# Helix by Helix: A Small Binder on a FeeM-Type Synthase Domain

## The two chains and the site

The target is the catalytic core domain of an N-acyl amino acid synthase of the FeeM type, from Bacteroidales. Enzymes of this kind join fatty acyl groups to amino acids. The binder is a 68-residue minibinder.

Target sequence: MDRFITKFEEITLWQLSKESLFSLAKFVVDENYIHHQKVGVNKETCVEEYQMIFTEESIFFDYSSIVVAKDNAGSIIGSIRVMNWNLNPNIIPLMKLFGENLINKIKLKEEYEHIWHVGRFAVQKAYKDKVKLFKLLMLYAISPVFRYDRGVLLAEVDEKLLRVMRAMKIDVQLLSEGKEYIGSKTIPVMVTKNGLSEFMLNNVAMAFDLHFDVEKTQLPERVKFKSRMQNYPFGYCDAIETYRNLQVYIR

Starting binder sequence: MTEEEKKEVEELIAMAEEDLAEAQRKYAEFEEKKERNGGLTRKETLEMLITLMFIVDFKQIIKDFKAL

A model of the two together, with the target as the first chain:
């Protein structure tokens, strides 16, 4: 069952349950059809894309927080998936497309960064206030970068999304040249905490509303006890350590 | 969960409870300063927001670990 997070005007935000992953897959594929006006794509290709996304997100689910926005009728009108890459043993999409050297370059910039991969970012084309929906989903997705020490956000974006992000004062760094992938140029990008600060401040009232509600979505945690205390449930030990490091920093 | 793991979870709860209390104190200081000065700087506003995020995190951490 999907877990209610918060309500913002007519929009509700929900943490997607594992049982609802096919609904996400369908939303993302269907909006891709509408958004790109694909011609010649048949029903069988559409079903194959549903299954592909469903399978990938099923593999990633235990390392992900998937948020959907719903309208008053309960229909999905937006989505975003945030995944902690440090805990995911699987090859992420960015590595498949751009190679391990790109990721190794990021990791070799000691000290190890908390890497938050964002994907499945979709906003219903027909929704009247797509900017509000973009802001709500993005403000939710970027919060781990502010909470966890040395956090970075990674994504694969097309040129249109890149332009929107920059217009909203998100300081996006390109990791390499883009590549053609599924009918569009896909560009691997990185955004740091400093690169997100202006966007956060420009939307601070909405950001406070999202975090003031006590019914918060958490990134999925699977308890994997290790010999070292900071390796308890993903997000929890890191949050404590980051908070204490921040206190030292701002004294 | 083993007895050793149970003790480690209890220690994390205690650490989170201490950090929650400190974060709540910091948040109250921001509220007082905002009222006293008729506002906060942009840097202080961001710091207040981040403090709220940690308060929410620590409350959820304590809730989740106590449910183990």
């Amino acid at each position: 069952m999907d877990r209610f997070i918060t309500k913002f005007e007519e929009i509700t935000l929900w943490q997607l349950s594992k049982e609802s992953l096919f609904s996400l897959a369908k939303f993302v594929v269907d909006e891709n059809y509408i958004h790109h006006q694909k011609v010649g794509v048949n029903k069988e290709t559409c079903v194959e894309e549903y299954q592909m996304i469903f399978t990938e997100e099923s593999i990633f689910f235990d390392y992900s927080s998937i948020v959907v926005a719903k309208d008053n009728a309960g229909s999905i009108i937006g989505s975003i998936r945030v995944m902690n890459w440090n805990l995911n043993p699987n090859i992420i999409p960015l590595m498949k497309l751009f190679g391990e050297n790109l990721i190794n370059k990021i990791k070799l910039k000691e000290e190890y960064e908390h890497i938050w991969h964002v994907g499945r970012f979709a906003v219903q084309k027909a929704y009247k206030d797509k900017v509000k929906l973009f802001k709500l989903l993005m403000l939710y997705a970027i919060s781990p970068v502010f909470r966890y020490d040395r956090g970075v956000l990674l994504a694969e974006v097309d040129e249109k999304l890149l332009r929107v992000m920059r217009a909203m004062k998100i300081d996006v760094q390109l990791l390499s040249e883009g590549k053609e992938y599924i009918g569009s140029k896909t560009i691997p990008v990185m955004v740091t905490k400093n690169g997100l600060s202006e966007f956060m401040l420009n939307n601070v009232a909405m950001a406070f509303d999202l975090h003031f509600d006590v019914e918060k979505t958490q990134l999925p945690e699977r308890v994997k006890f290790k010999s070292r205390m900071q390796n308890y449930p993903f997000g929890y030990c890191d949050a404590i350590e980051t908070y204490r490091n921040l206190q030292v920093y701002i004294r | 969960m083993t007895e050793e793991e149970k003790k480690e979870v209890e220690e994390l709860i205690a650490m989170a409870e201490e950090d929650l209390a400190e974060a709540q104190r910091k948040y109250a200081e921001f509220e007082e300063k905002k009222e006293r000065n008729g506002g906060l700087t942009r840097k202080e506003t961001l710091e207040m927001l981040i403090t709220l995020m940690f308060i929410v995190d620590f409350k959820q951490i304590i809730k989740d670990f106590k449910a183990l």

Every structure and every effect described here is computed by a structure prediction model; nobody has measured binding.

The site on the target is mostly helical. Its hydrophobic parts include F146, M200, L201, A207, F208, I240 and L246, with charged residues such as R147, K193, E198 and R244 among them. Loops add H211, T217, L219, V223, F225 and Y232. In the starting model, the binder's helix 2 supplies most of the interface, while its helix 1 leans on the target's F225 and Y243. This starting design is the first template, and each variant is compared with the template of the moment.

## Helix 1 and the hydrophobic face of helix 2

The first variant carries E8Q, in helix 1. In the template, E8 has no lasting contact with the target. The replacement is predicted to be tolerated, ranking level with the template, which stays unchanged. Q8 finds no steady partner either, so losing the negative charge probably costs little in this pose.

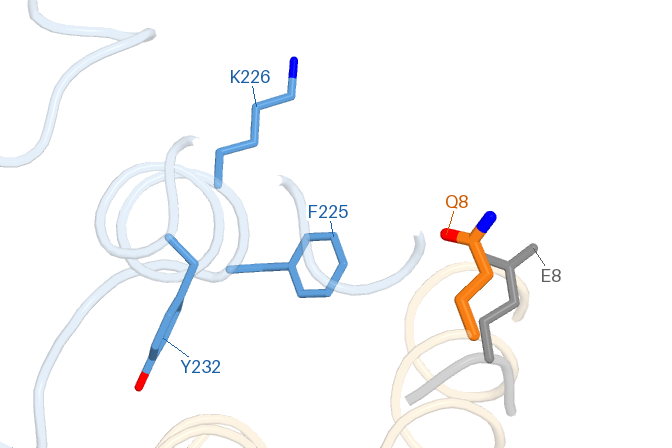
Close-up of E8Q, with the old side chain gray, the new one orange and target residues F225, K226 and Y232 blue. The close-ups each come from a single predicted structure, whose polar contacts are dashed; the text follows the consensus of the predictions, so the two can differ.

The next variant pairs M1F with L46V. M1, at the start of the chain, rests on the target's F225; L46, in helix 2, sits against F146 and M200. The pair ranks worse in the model, and the template is kept. The variant's pose is too uncertain to read contacts from. Valine is smaller than leucine and may fill the space by F146 and M200 less well, but the two replacements cannot be separated.

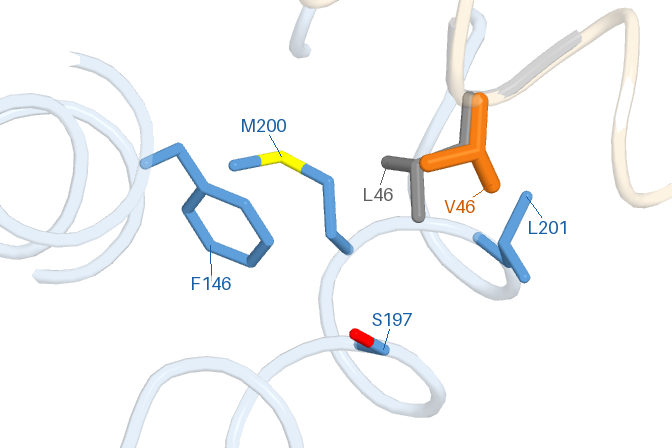
The L46V variant laid onto the earlier design's pose, near target residues F146, S197, M200 and L201.

L46Y and L52E come together next, both in helix 2. L46 has the contacts just described, and L52 lies against the target's F208, H211 and F212. This variant is predicted to be strongly damaging and is set aside. Again no trustworthy pose emerges. One plausible cause is the charge that E52 brings to a largely aromatic patch, though Y46 may share the blame.

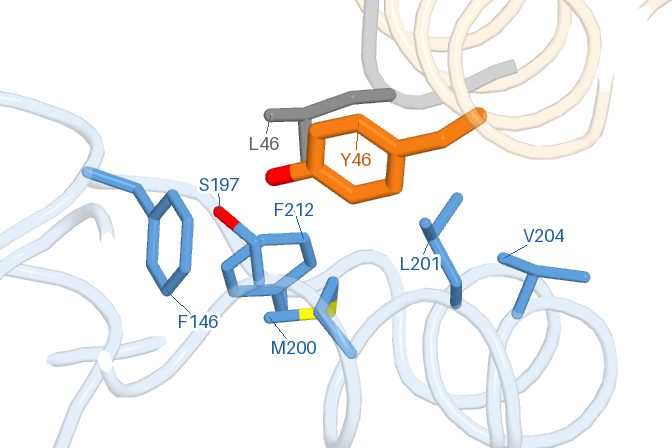
Close-up of L46Y, with target residues F146, S197, M200, L201, V204 and F212.

I50V is a single replacement, one helical turn beyond L46. I50 touches the target's F146. By the model, the variant is about as likely to bind as the template, which remains in place. V50 keeps the contact with F146, and the side chains are similar enough that the small loss of bulk seems not to matter.

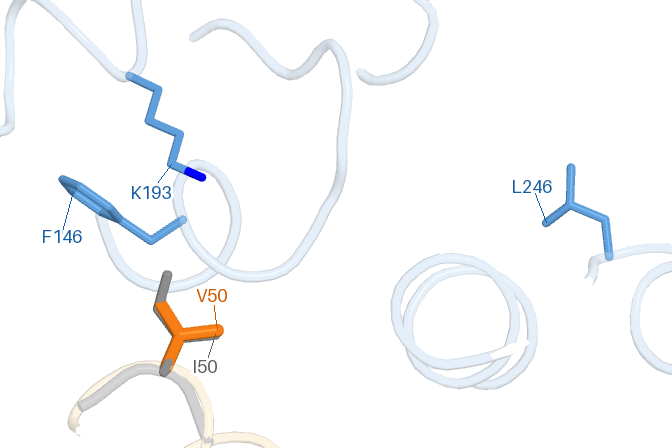
Close-up of I50V, with target residues F146, K193 and L246.

## Around R147 and Y243

A23P and Q60E are made together. A23, in helix 1, packs against the target's Y243 and hydrogen-bonds to it through its own backbone. Q60, in helix 2, makes only glancing contact with the target's R3 and K216. The variant ranks worse by prediction, so the template does not change. Its contacts cannot be read with confidence. Proline fits poorly within a helix, which may disturb the region around Y243, but the effect of E60 is not isolated.

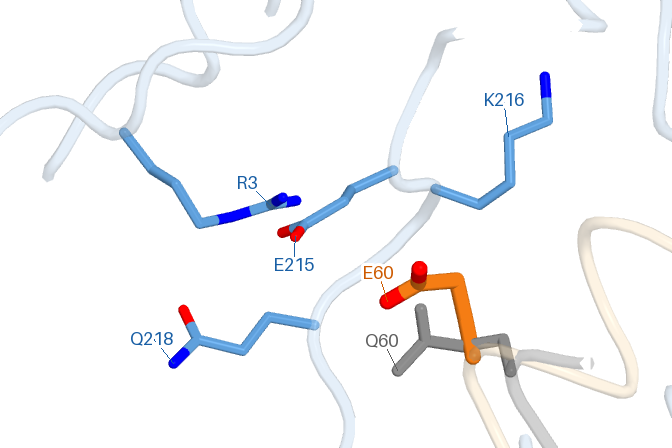
Close-up of Q60E, with target residues R3, E215, K216 and Q218.

The next pair, F54H and K63R, lies in helix 2. F54 packs against the target's R147 and Y243, while K63 has no steady contact. The variant is predicted to be highly advantageous and becomes the new template, carrying H54 and R63. The H54 side chain hydrogen-bonds to the backbone of R147 and packs on L246, Y249 and I250; R63 reaches L219. The whole pose shifts: L12 now meets I240, and M15 and A16 gain backbone hydrogen bonds to Y243, while I61 leaves Y236. Histidine, both polar and aromatic, plausibly suits this mixed surroundings, but R63 may contribute too.

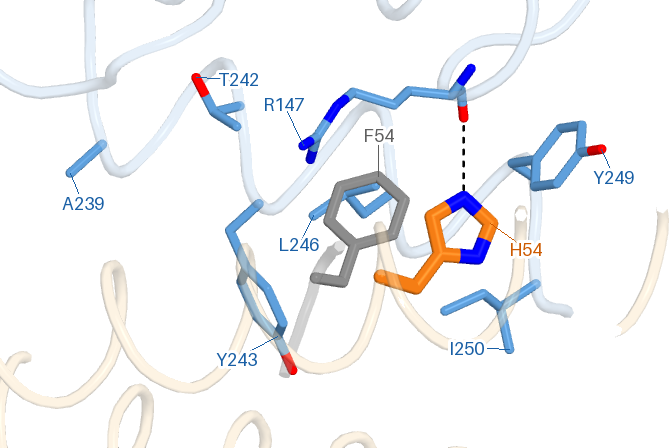
Close-up of F54H, with target residues R147, A239, T242, Y243, L246, Y249 and I250.

D57I and F65L follow, also in helix 2. D57 forms a salt bridge with the target's R147 and touches L246; F65 packs on A239 and I240. The model ranks this variant far worse, and the template holds. I57 only grazes T242 and L246, and L65 keeps I240 but not A239. New contacts, E8 with R244 and M53 with F146, do not make up for this. Isoleucine has no charge to pair with R147, a likely part of the loss, though F65L is also present.

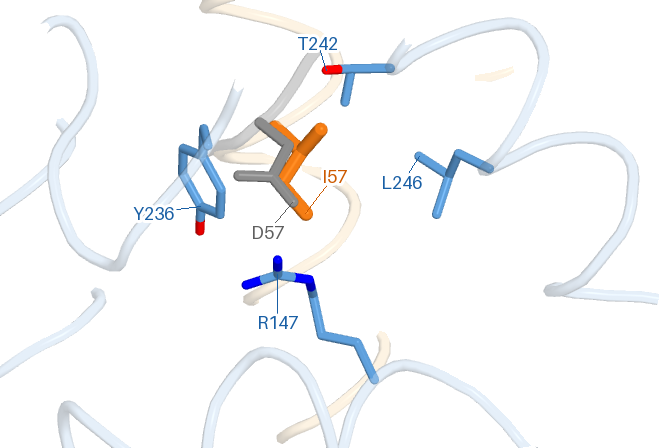
Close-up of D57I, with target residues R147, Y236, T242 and L246.

## From M200 to H211

L49H stands alone. L49, in the middle of helix 2, packs against the target's M200, A207 and F208. The replacement is predicted to be severely damaging and is not carried forward. Yet H49 keeps all of those neighbors and adds packing and a hydrogen bond with H211, so the contacts do not explain the result. Perhaps a polar ring pays too high a price among hydrophobic side chains.

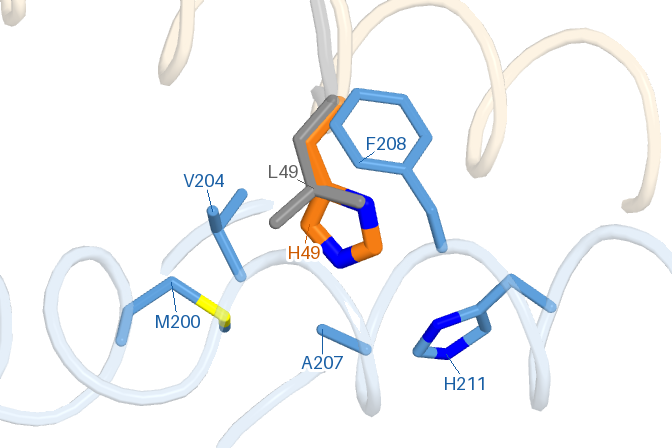
Close-up of L49H, with target residues M200, V204, A207, F208 and H211.

The following variant combines M53V and K59H in helix 2. M53 touches the target's S143, R147 and H211; K59 packs on E215 and forms a salt bridge with it. Together they make the design far less likely to bind, by the model, and the template stands. No dependable pose shows what replaces the old contacts. Both new side chains are shorter and may not reach as far, but the variant cannot say which matters more.

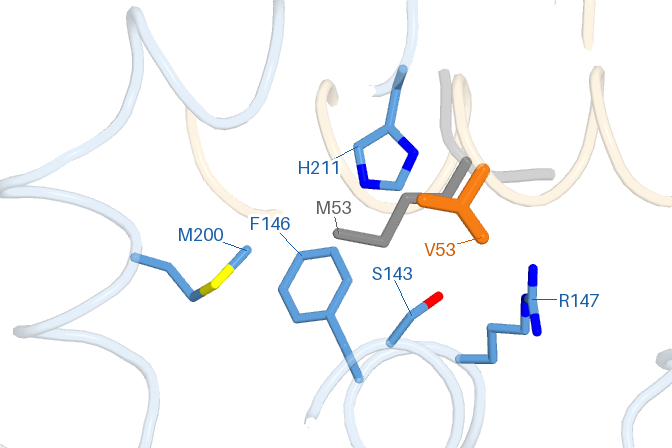
Close-up of M53V, with target residues S143, F146, R147, M200 and H211.

L12M, in helix 1, is paired with L52A, in helix 2. L12 packs on the target's I240 and Y243, and L52 on F208, H211 and F212. The predicted effect is heavily damaging; neither replacement is kept. M12 retains Y243 but loses I240, and A52 retains only F212. E8, L46 and L49 pick up new contacts, while M53 loses S143 and H54 loses L246. Alanine is probably too small to fill leucine's place, although L12M could also contribute.

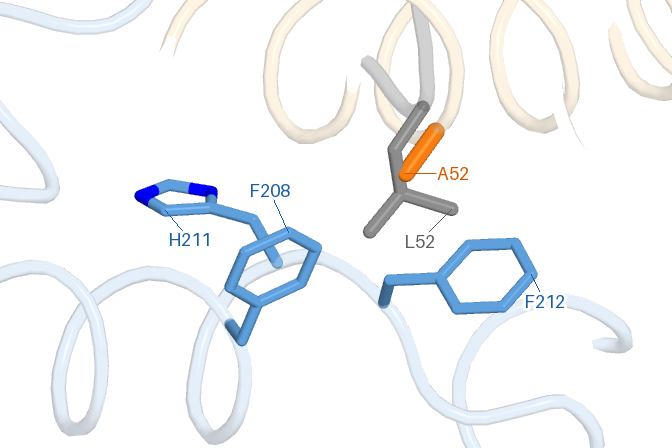
Close-up of L52A, with target residues F208, H211 and F212.

## Between F146 and I240

L46Y returns, now with F65M. L46 still packs on the target's F146 and M200, and F65 on A239 and I240. The variant ranks far worse in the predictions and is dropped. Y46 touches M200 and L201 but not F146, and M65 has no steady contact. The pose moves, giving R42 a hydrogen bond to N202 but costing L12 its contact with I240 and M15 its contacts with Y243. Tyrosine's larger, more polar side chain may suit this place poorly; F65M leaves that unproven.

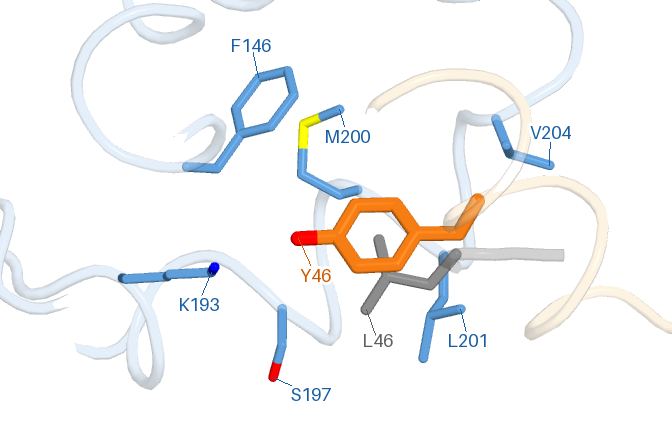
Close-up of L46Y, with target residues F146, K193, S197, M200, L201 and V204.

I50E and F65Y are tried together. I50 now packs on the target's F146 and Y249, and F65 still covers A239 and I240. By prediction this variant is damaging, though less drastically than some, and the template is retained. E50 keeps F146 and gains a salt bridge with K193, while Y65 moves to Y232. In the shifted pose R63 pairs with E215, but L12 loses I240 and M15 loses its backbone hydrogen bond to Y243. The new charge pairs apparently do not repay the lost hydrophobic packing.

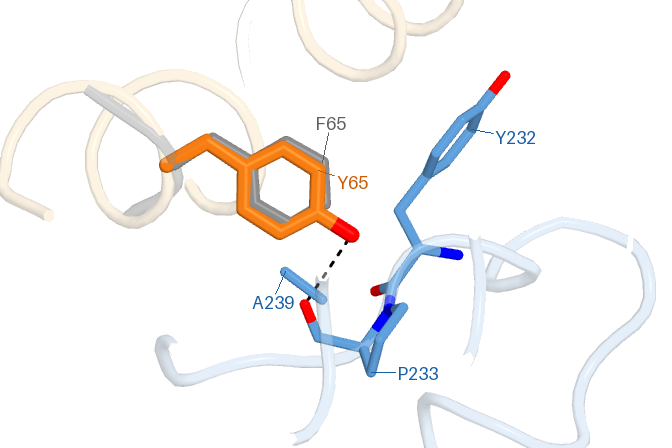
The old binder laid onto the pose of the F65Y variant, near target residues Y232, P233 and A239.

## The far end of helix 2, and back to R147

D64I is a single replacement near the end of helix 2. D64 makes only passing contact with the target's N231, Y232 and A239. The variant ranks better in the model and becomes the template, adding I64 to H54 and R63. I64 packs on V223 and Y232. Elsewhere, M1 and E5 settle on F225 and E8 forms a salt bridge with R244, while Q60 gives up L219. A hydrophobic side chain likely suits V223 and Y232 better than a charged one.

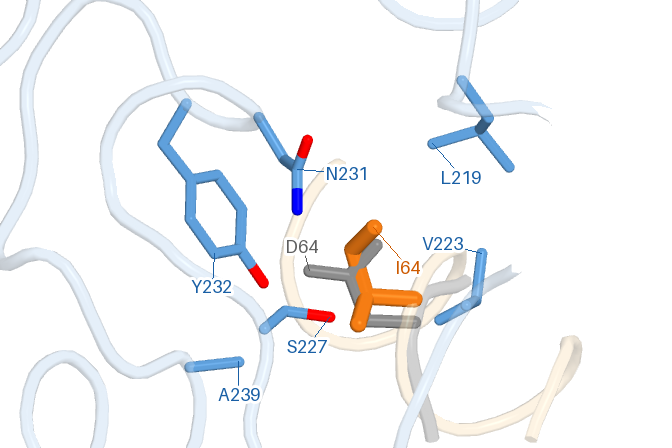
Close-up of D64I, with target residues L219, V223, S227, N231, Y232 and A239.

A16M, in helix 1, is joined to H54W, in helix 2. A16 packs on the target's Y243 and hydrogen-bonds to it through its backbone. H54 hydrogen-bonds to the backbone of R147 and packs on R147, Y249 and I250. The model judges the pair far less likely to bind, and the template is unchanged. M16 has no steady contact; W54 keeps the hydrogen bond but loses the packing. E8 also loses its salt bridge with R244. Both new side chains are larger and may crowd the interface, with their shares unresolved.

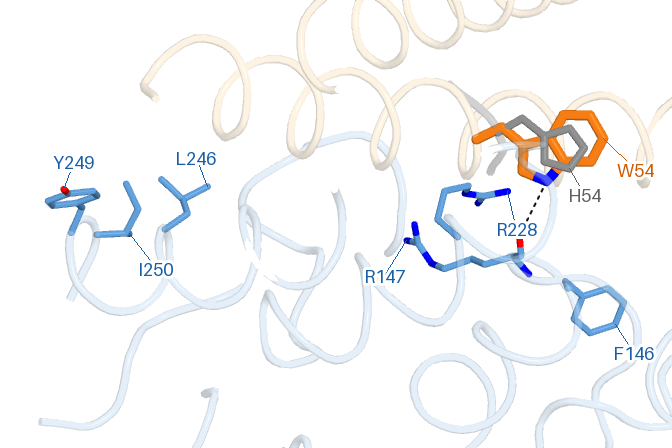
Close-up of H54W, with target residues F146, R147, R228, L246, Y249 and I250.

Q60H changes one residue of helix 2, which packs on the target's V214 and Y232. It is predicted to be neutral, so the template stays as it is. H60 keeps both neighbors and adds T217; V56 gains F234 while A67 loses V223. These modest exchanges may simply balance.

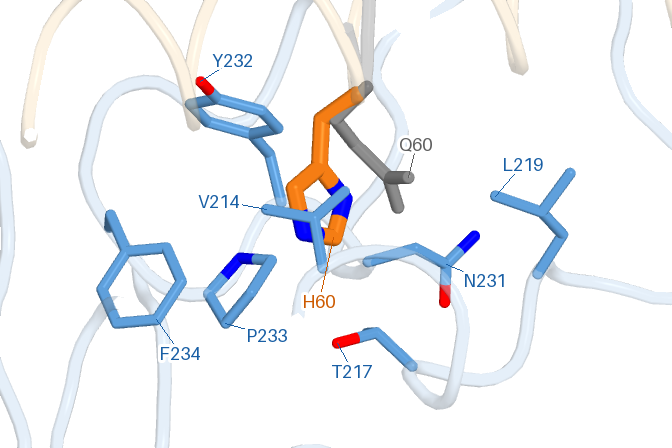
Close-up of Q60H, with target residues V214, T217, L219, N231, Y232, P233 and F234.

## From L201 back to F146

T45V sits near the start of helix 2, where T45 packs on the target's L201. The variant ranks on a par with the template, which is kept. V45 holds L201 and also meets V204. The two side chains are close in size, which probably explains the tolerance.

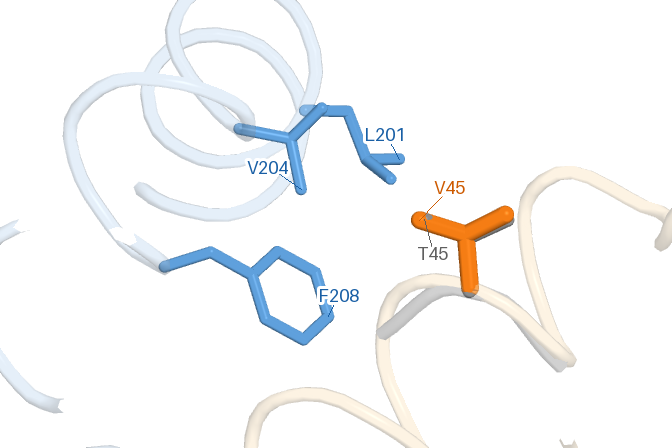
Close-up of T45V, with target residues L201, V204 and F208.

M53F and H54E alter neighboring residues. M53 packs on the target's S143 and R147 and has a backbone hydrogen bond to R147; H54 has the contacts described above. The pair is predicted to be profoundly damaging and goes no further. F53 packs on S143, F146, R147 and M200, but E54 finds no steady partner. The pose shifts, and V9, L12 and D19 lose contacts with F225, I240 and I250. Glutamate has no ring to pack against Y249 and I250, a probable weakness, though M53F is not cleared.

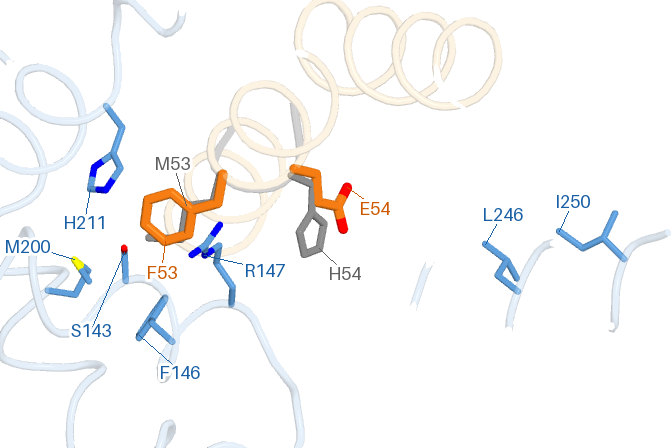
Close-up of M53F and H54E, with target residues S143, F146, R147, M200, H211, L246 and I250.

L46A tests that position by itself. L46 packs on the target's F146 and M200. The model ranks the variant far worse, and the template survives intact. A46 only brushes M200 and L201, and E5, D19 and T45 lose contacts with F225, I250 and L201. With no other replacement present, the loss belongs to L46A; alanine is likely too small to fill the space.

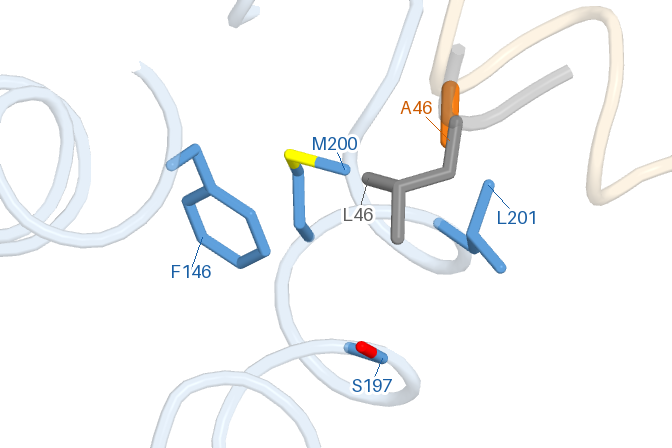
Close-up of L46A, with target residues F146, S197, M200 and L201.

The overall best design is therefore the template carrying F54H, K63R and D64I. It is predicted to be far more likely to bind than the starting design, with a confidently modelled interface.

Final binder sequence: MTEEEKKEVEELIAMAEEDLAEAQRKYAEFEEKKERNGGLTRKETLEMLITLMHIVDFKQIIRIFKAL

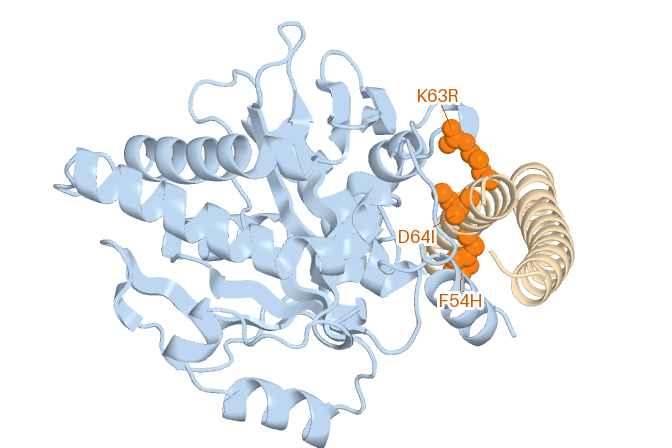
The whole final complex, with the target pale blue, the binder pale orange and the side chains that differ from the start shown as orange spheres.

## What this target wants from a binder

The predictions favor a hydrophobic core on helix 2. Leucine at position 46 suits the target's F146 and M200: alanine alone is strongly damaging there, and valine and tyrosine fare badly in combinations. Leucine at 49 suits M200, A207 and F208, where histidine alone fails despite its added contacts. Leucine at 52 and methionine at 53 also appear valuable, but their replacements were only tested in pairs. Position 50 accepts isoleucine or valine; glutamate does poorly there alongside F65Y.

Around this core, polar groups need specific partners. D57 pairs with the target's R147, and H54 combines a hydrogen bond to that residue's backbone with packing on Y249 and I250. In the final model, the R63 side chain hydrogen-bonds to the backbone of V214 and T217. The evidence for all of these comes from paired replacements, so it is suggestive.

Toward the end of helix 2, isoleucine at 64 is favored beside V223 and Y232, and phenylalanine at 65 looks best against A239 and I240, since leucine, methionine and tyrosine all appear in losing pairs. On helix 1, small residues at 16 and 23 let the backbone approach Y243; the larger or helix-disrupting replacements there rank poorly, again only in pairs.

Positions 45 and 60 tolerate the similar-sized or polar replacements T45V and Q60H. E8Q is also neutral, but it was tested before E8 gained its salt bridge with R244. What the predictions advise against is shrinking the leucine at 46, putting a polar ring at 49, and assuming that a new contact must mean a better design.